Student: A tryptophan sits in a loop of this site on the Gem-associated protein 7 homolog from Schizosaccharomyces pombe. What does the surface around it want from a nanobody?

The target is: MAENNKKSTAYIQRMRTLKFYQKMASARIPITVYLHDQREVKAEFGAIDSSESKLAVSNLQTDWGVINRAVIRTGDVVGIEYNLVQEEGEL

The starting nanobody is: EVQLVESGGGLVQAGGSLRLFCAASGFTFSDSIMAWLRQAPGKRREWVATIYTDGKPNYADSVKDRFTISRDNAKNTVSLQMNSLKPEDTAIYFCARRDPDEVYDISNPKVYWGQGTQVTVSS

Tutor: Every structure and outcome here is computed, by comparing predicted interfaces, and none is measured. Swaps are always in the binder, and numbering is sequential along each chain, with no antibody scheme. Each variant is compared with the baseline, the best design so far.

Student: The starting design has no reliable placement, so no contacts to go on. Does I106L+S107Y, in CDR3, improve, impair or maintain binding?

Tutor: It likely improves it, and becomes the baseline. L106 rests against target L35 and I72, with a backbone hydrogen bond to R39. Y107 meets target L35, H36, D37 and D76, hydrogen bonding to the H36 and D76 backbones. The pair seems to anchor CDR3, though neither swap can take sole credit.

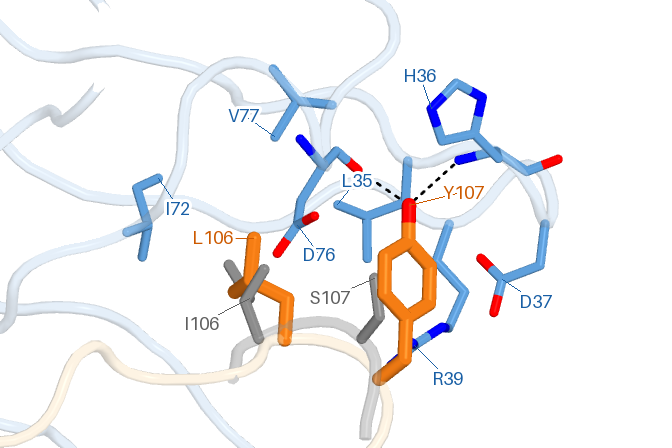
I106L+S107Y near target L35, H36, I72 and D76, with old side chains gray, new ones orange and target residues blue. Each close-up shows one of several predicted models, with close polar atoms joined by dashes; the text goes by what most predictions agree on, which may be fewer bonds.

Student: Binder R98 touches target I67, and Y107 has those new contacts. Does R98I+Y107G give the target a stronger partner?

Tutor: No, a weaker one is predicted, with no dependable pose. Losing the tyrosine's ring and hydroxyl is a plausible cause, but R98I may contribute.

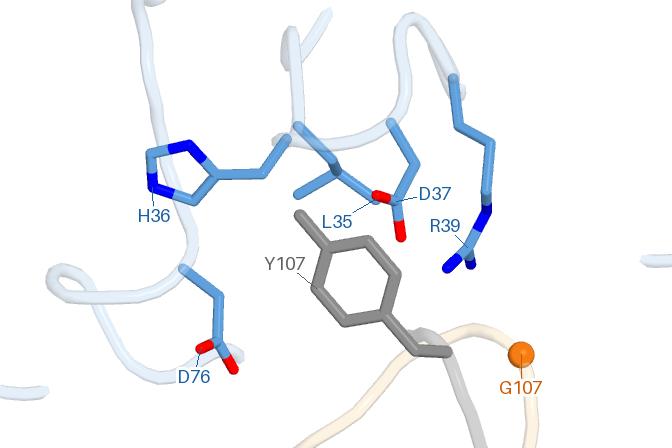
Y107G beside target L35, H36 and D76.

Student: In CDR2, Y52 touches target N68. In CDR3, Y104 lies against target L60, T62, I67 and I72 and pairs backbones with V71. Would Y52D+Y104F+Y107S make the binder better?

Tutor: Probably not; it looks worse, and its placement becomes uncertain. Three tyrosines change together, so the blame cannot be divided.

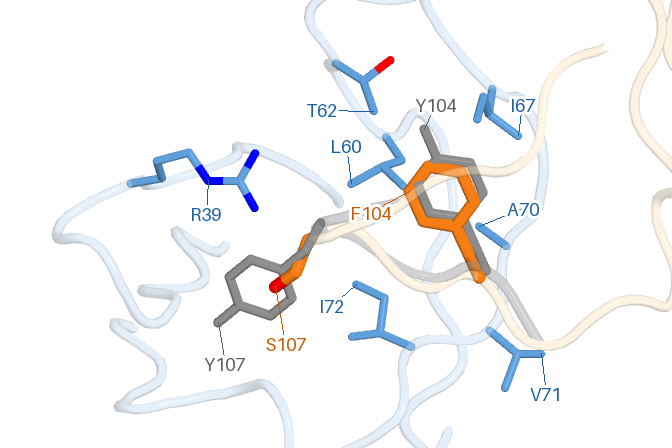
Y104F+Y107S near target R39, L60, I67 and V71.

Student: Y52 still touches target N68, while binder K56 has no steady contact. How does Y52D+K56R affect binding strength?

Tutor: Predicted strength increases slightly, and both swaps carry forward. D52 sits against target N68, R56 grazes it, and Y104 loses target I72. A small polar residue may suit the asparagine's amide.

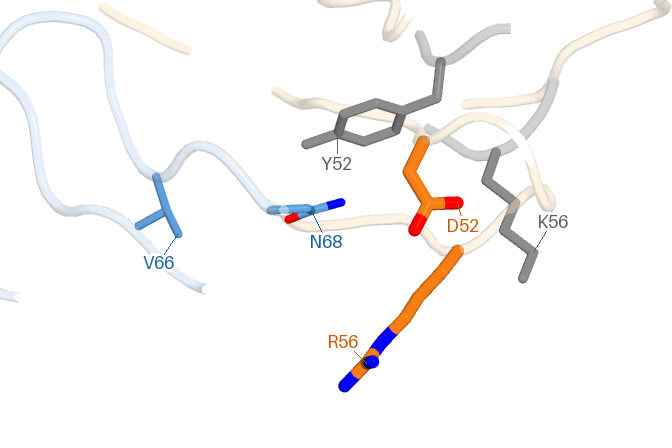
Y52D+K56R beside target V66 and N68.

Student: R56 grazes target N68, Y104 covers target L60, T62 and I67, and Y107 bonds to the target backbone. True or false: R56Q+Y104M+Y107K boosts affinity.

Tutor: False; predicted affinity goes down, and no trustworthy pose remains. Flexible side chains may be poor substitutes for the two rings.

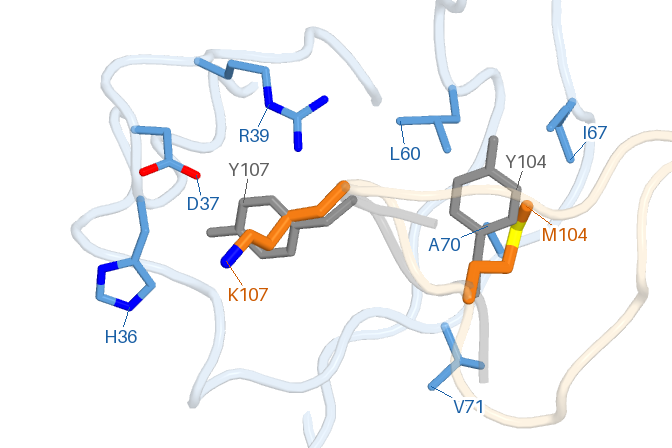
Y104M+Y107K near target H36, L60 and I67.

Student: Binder E102 brushes target V71, and V103 contacts target K54, I72 and R73. What is expected of E102F+V103Y?

Tutor: Decline. F102 pairs backbones with target V71, and Y103 hydrogen bonds to target R73 and D76. However, Y104 loses target T62 and L106 its bond to target R39. The added bulk may shift the loop at its neighbours' expense.

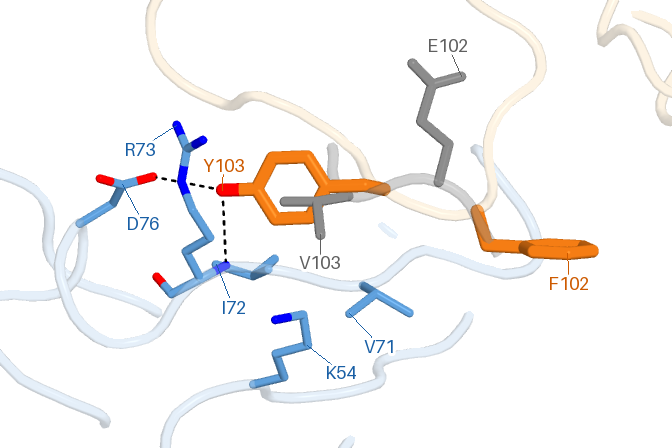
E102F+V103Y beside target V71, R73 and D76.

Student: R98 now skims target I67, R69 and A70, while Y104 and Y107 sit as before. Does R98T+Y104M+Y107E help binding, harm it or leave it alone?

Tutor: It likely harms it, leaving no clear placement. Both rings are gone again, and glutamate might also be repelled by target D76.

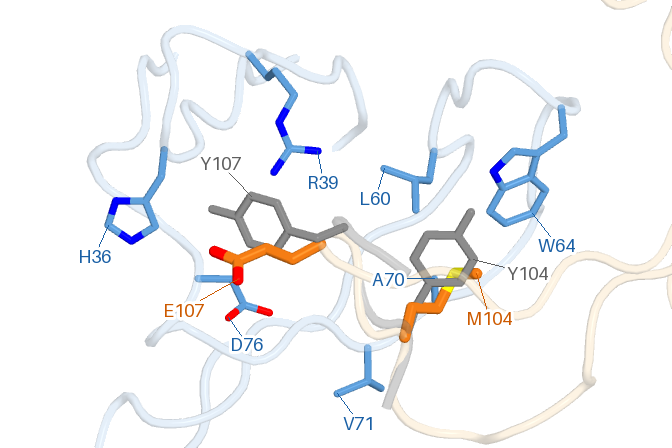
Y104M+Y107E near target H36, L60 and D76.

Student: Binder P100 lightly touches target R69, A70 and V71, and Y104 still covers target L60, T62 and I67. Is P100A+Y104F a stronger partner?

Tutor: No, a roughly equivalent one is predicted, so the baseline stays. A100 has no steady contact, while F104 keeps the tyrosine's contacts and adds target A70. That suggests the hydroxyl at 104 is dispensable, although the swaps could offset each other.

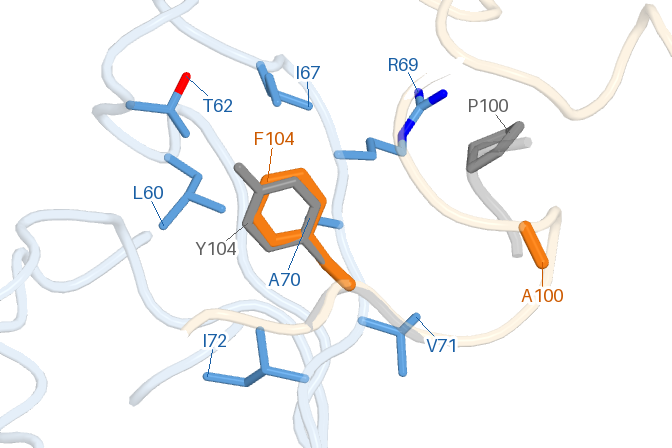
P100A+Y104F near target L60, I67, A70 and V71.

Student: L106 rests on target L35 and I72. Would L106W make the binder better?

Tutor: Probably not; it looks worse. Tryptophan adds packing with target R39, V41 and L60, but neighbouring Y107 loses target L35 and its bond to the D76 backbone. The larger ring apparently crowds the tyrosine, so touching more need not mean fitting better.

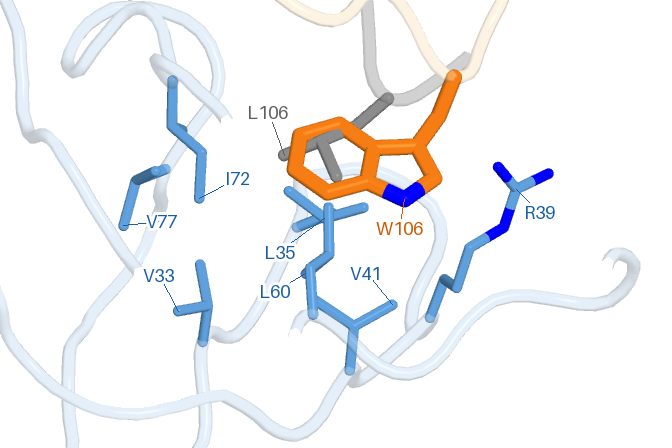
L106W among target L35, R39, V41, L60 and I72.

Student: R98 skims target I67, R69 and A70; V103 contacts target K54, I72 and R73; Y104 covers target L60, T62 and I67. What does R98Y+V103I+Y104W do to binding strength?

Tutor: Modelled strength increases greatly, making this the baseline. Y98 and W104 both press against target W64 and I67, and Y98 hydrogen bonds to the W64 backbone. Binder P109 also reaches W64, while I103 contacts target K54, V71 and R73. Enclosing the target's tryptophan probably buries much nonpolar surface, but the credit belongs to the three swaps jointly.

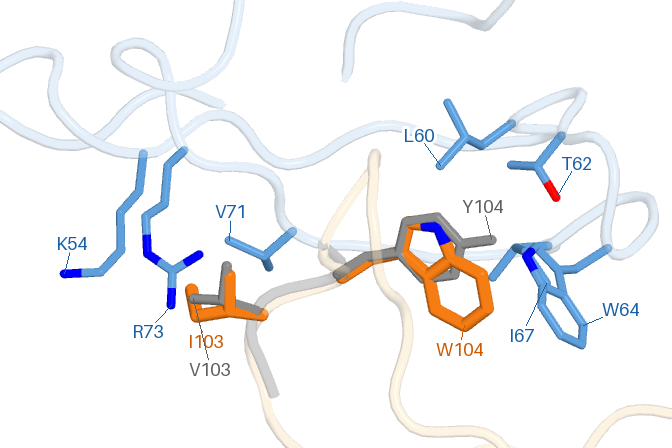
V103I+Y104W near target K54, L60, W64, I67 and R73.

Student: Y107 touches target L35 and D76 and bonds to the H36 and D76 backbones. True or false: Y107S alone raises affinity.

Tutor: False; predicted affinity falls steeply, and the binder has no reliable pose. This isolates the tyrosine. Serine keeps a hydroxyl, but presumably cannot reach those backbone groups or replace the ring's packing.

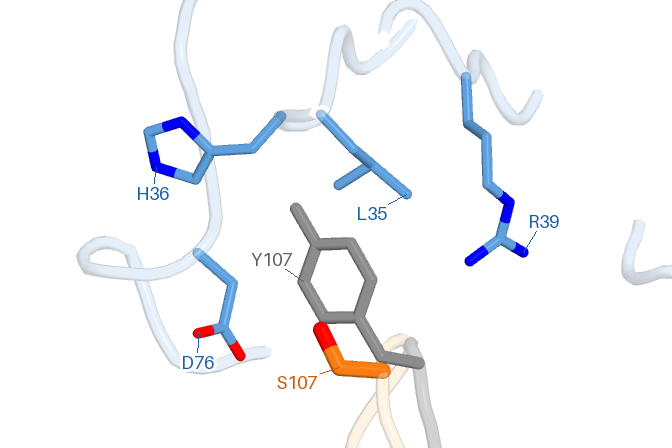
Y107S beside target L35, H36, R39 and D76.

Student: D52 now hydrogen bonds to target N68. What is the forecast for D52Y?

Tutor: Decline. Y52 leans on target N68 and bonds to the V66 backbone, but binder T50 loses its bond there, and binder N58 loses both target residues. Aspartate seems to leave room for a polar network that the ring disrupts.

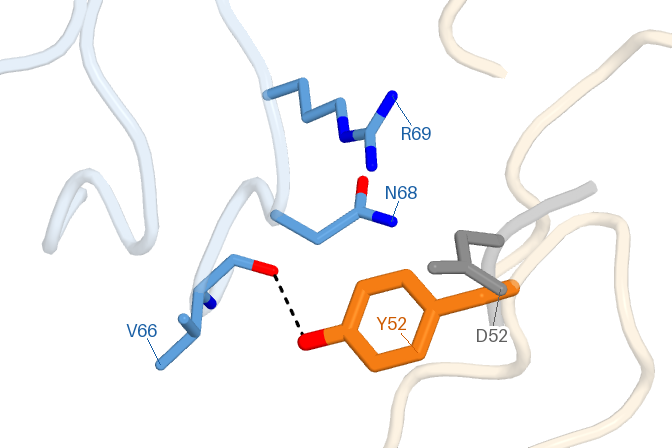
D52Y beside target V66, N68 and R69.

Student: P100 has no steady target contact in this baseline. Does P100A improve, impair or maintain binding?

Tutor: It likely improves it, and is carried forward. Alanine makes no steady contact either, and L106 loses a contact with target L60, so the contacts do not explain the gain. Removing proline's backbone constraint might let the loop settle.

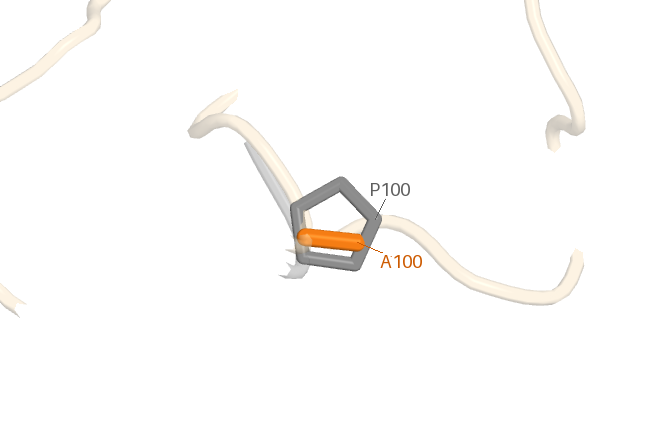
P100A, with no target residue close enough to be drawn.

Student: I103 lies against target K54, V71 and R73, and P109 against target W64. Does I103S+P109L make a stronger partner?

Tutor: No, a much weaker one is predicted, without a credible placement. Serine may give up nonpolar packing, or leucine may reshape the loop beside W64; either could be responsible.

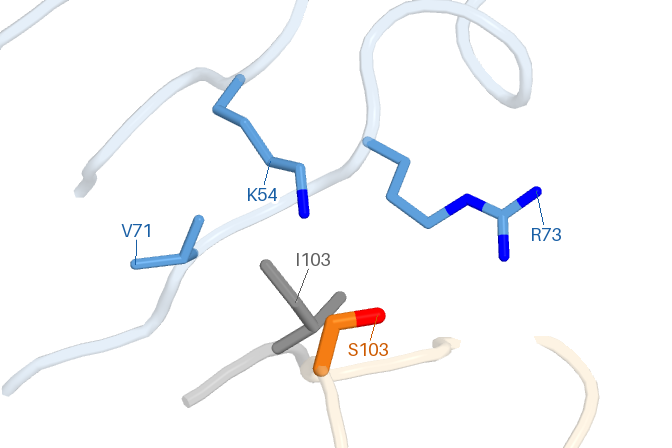
I103S beside target K54, V71 and R73.

Student: Y98 and W104 flank target W64 and I67, and Y107 meets target L35, H36 and D76. Would Y98F+W104F+Y107S be better?

Tutor: Probably not; it looks far worse, with no settled pose. Phenylalanine lacks Y98's hydroxyl, but Y107S alone does similar damage, so this says little about either phenylalanine.

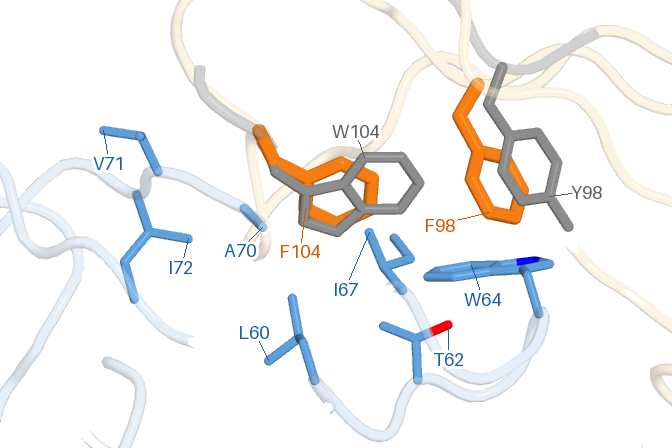
Y98F+W104F near target L60, W64 and I67.

Student: W104 also touches target L60, and Y107 sits as before. How does W104N+Y107N change binding strength?

Tutor: Computed strength decreases sharply, and the placement is unresolved. Small polar amides probably cannot cover the surfaces those rings bury.

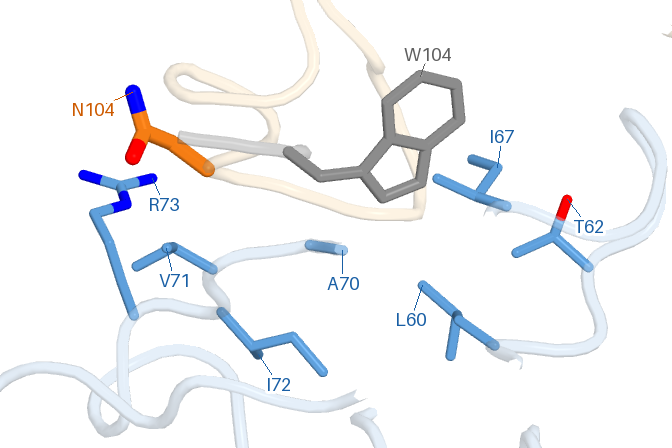
W104N near target L60, I67 and V71.

Student: Y98 bonds to the backbone of target W64, and Y107 to those of target H36 and D76. True or false: Y98G+Y107S boosts affinity.

Tutor: False; expected affinity drops a long way, with no convincing pose. Losing Y107 could suffice, so glycine's own effect is unknown.

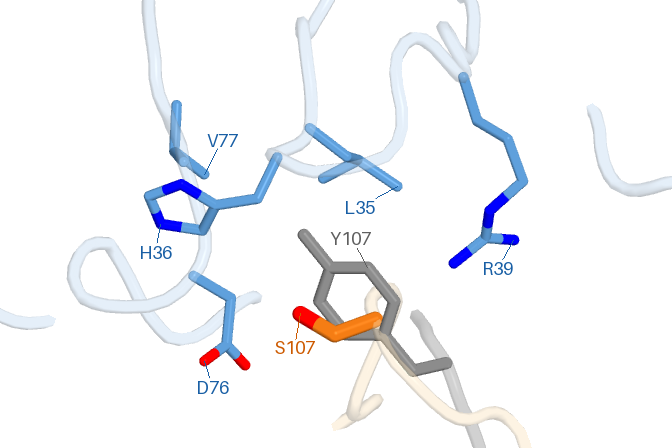
Y107S near target L35, H36, D76 and V77.

Student: Which design comes out best overall?

Tutor: The one carrying Y52D+K56R+R98Y+P100A+V103I+Y104W+I106L+S107Y. It is predicted to be far better than the start, with moderate confidence in its interface.

Its sequence is: EVQLVESGGGLVQAGGSLRLFCAASGFTFSDSIMAWLRQAPGKRREWVATIDTDGRPNYADSVKDRFTISRDNAKNTVSLQMNSLKPEDTAIYFCARYDADEIWDLYNPKVYWGQGTQVTVSS

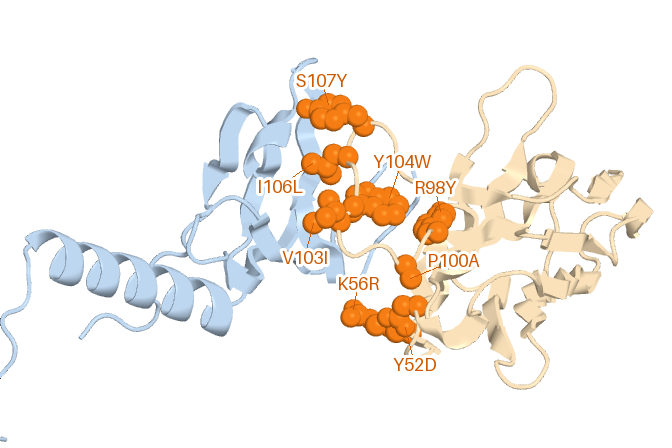
The final complex, with the target pale blue, the binder pale orange and side chains that differ from the start as orange spheres.

Student: So what does this target want from a binder?

Tutor: The predictions favor a nonpolar enclosure for target W64, formed by binder Y98, W104, P109 and V111 with framework L37, W47 and W113. Position 104 appears to suit an aromatic ring, its backbone paired with target V71. Tyrosine at 107 has the clearest support, packing on target L35 while reaching the H36 and D76 backbones.

They also favor medium aliphatic residues at 103 and 106 and, in this setting, alanine over proline at 100. In CDR2, a small polar residue at 52 joins N58 at target N68, while binder D54 forms a salt bridge with target R69.

They argue against shrinking 107, placing tryptophan at 106 or tyrosine at 52, and the pairs E102F+V103Y and I103S+P109L. Extra bulk looks useful around target W64, but costly where it displaces a neighbour's hydrogen bonds without adding to that enclosure.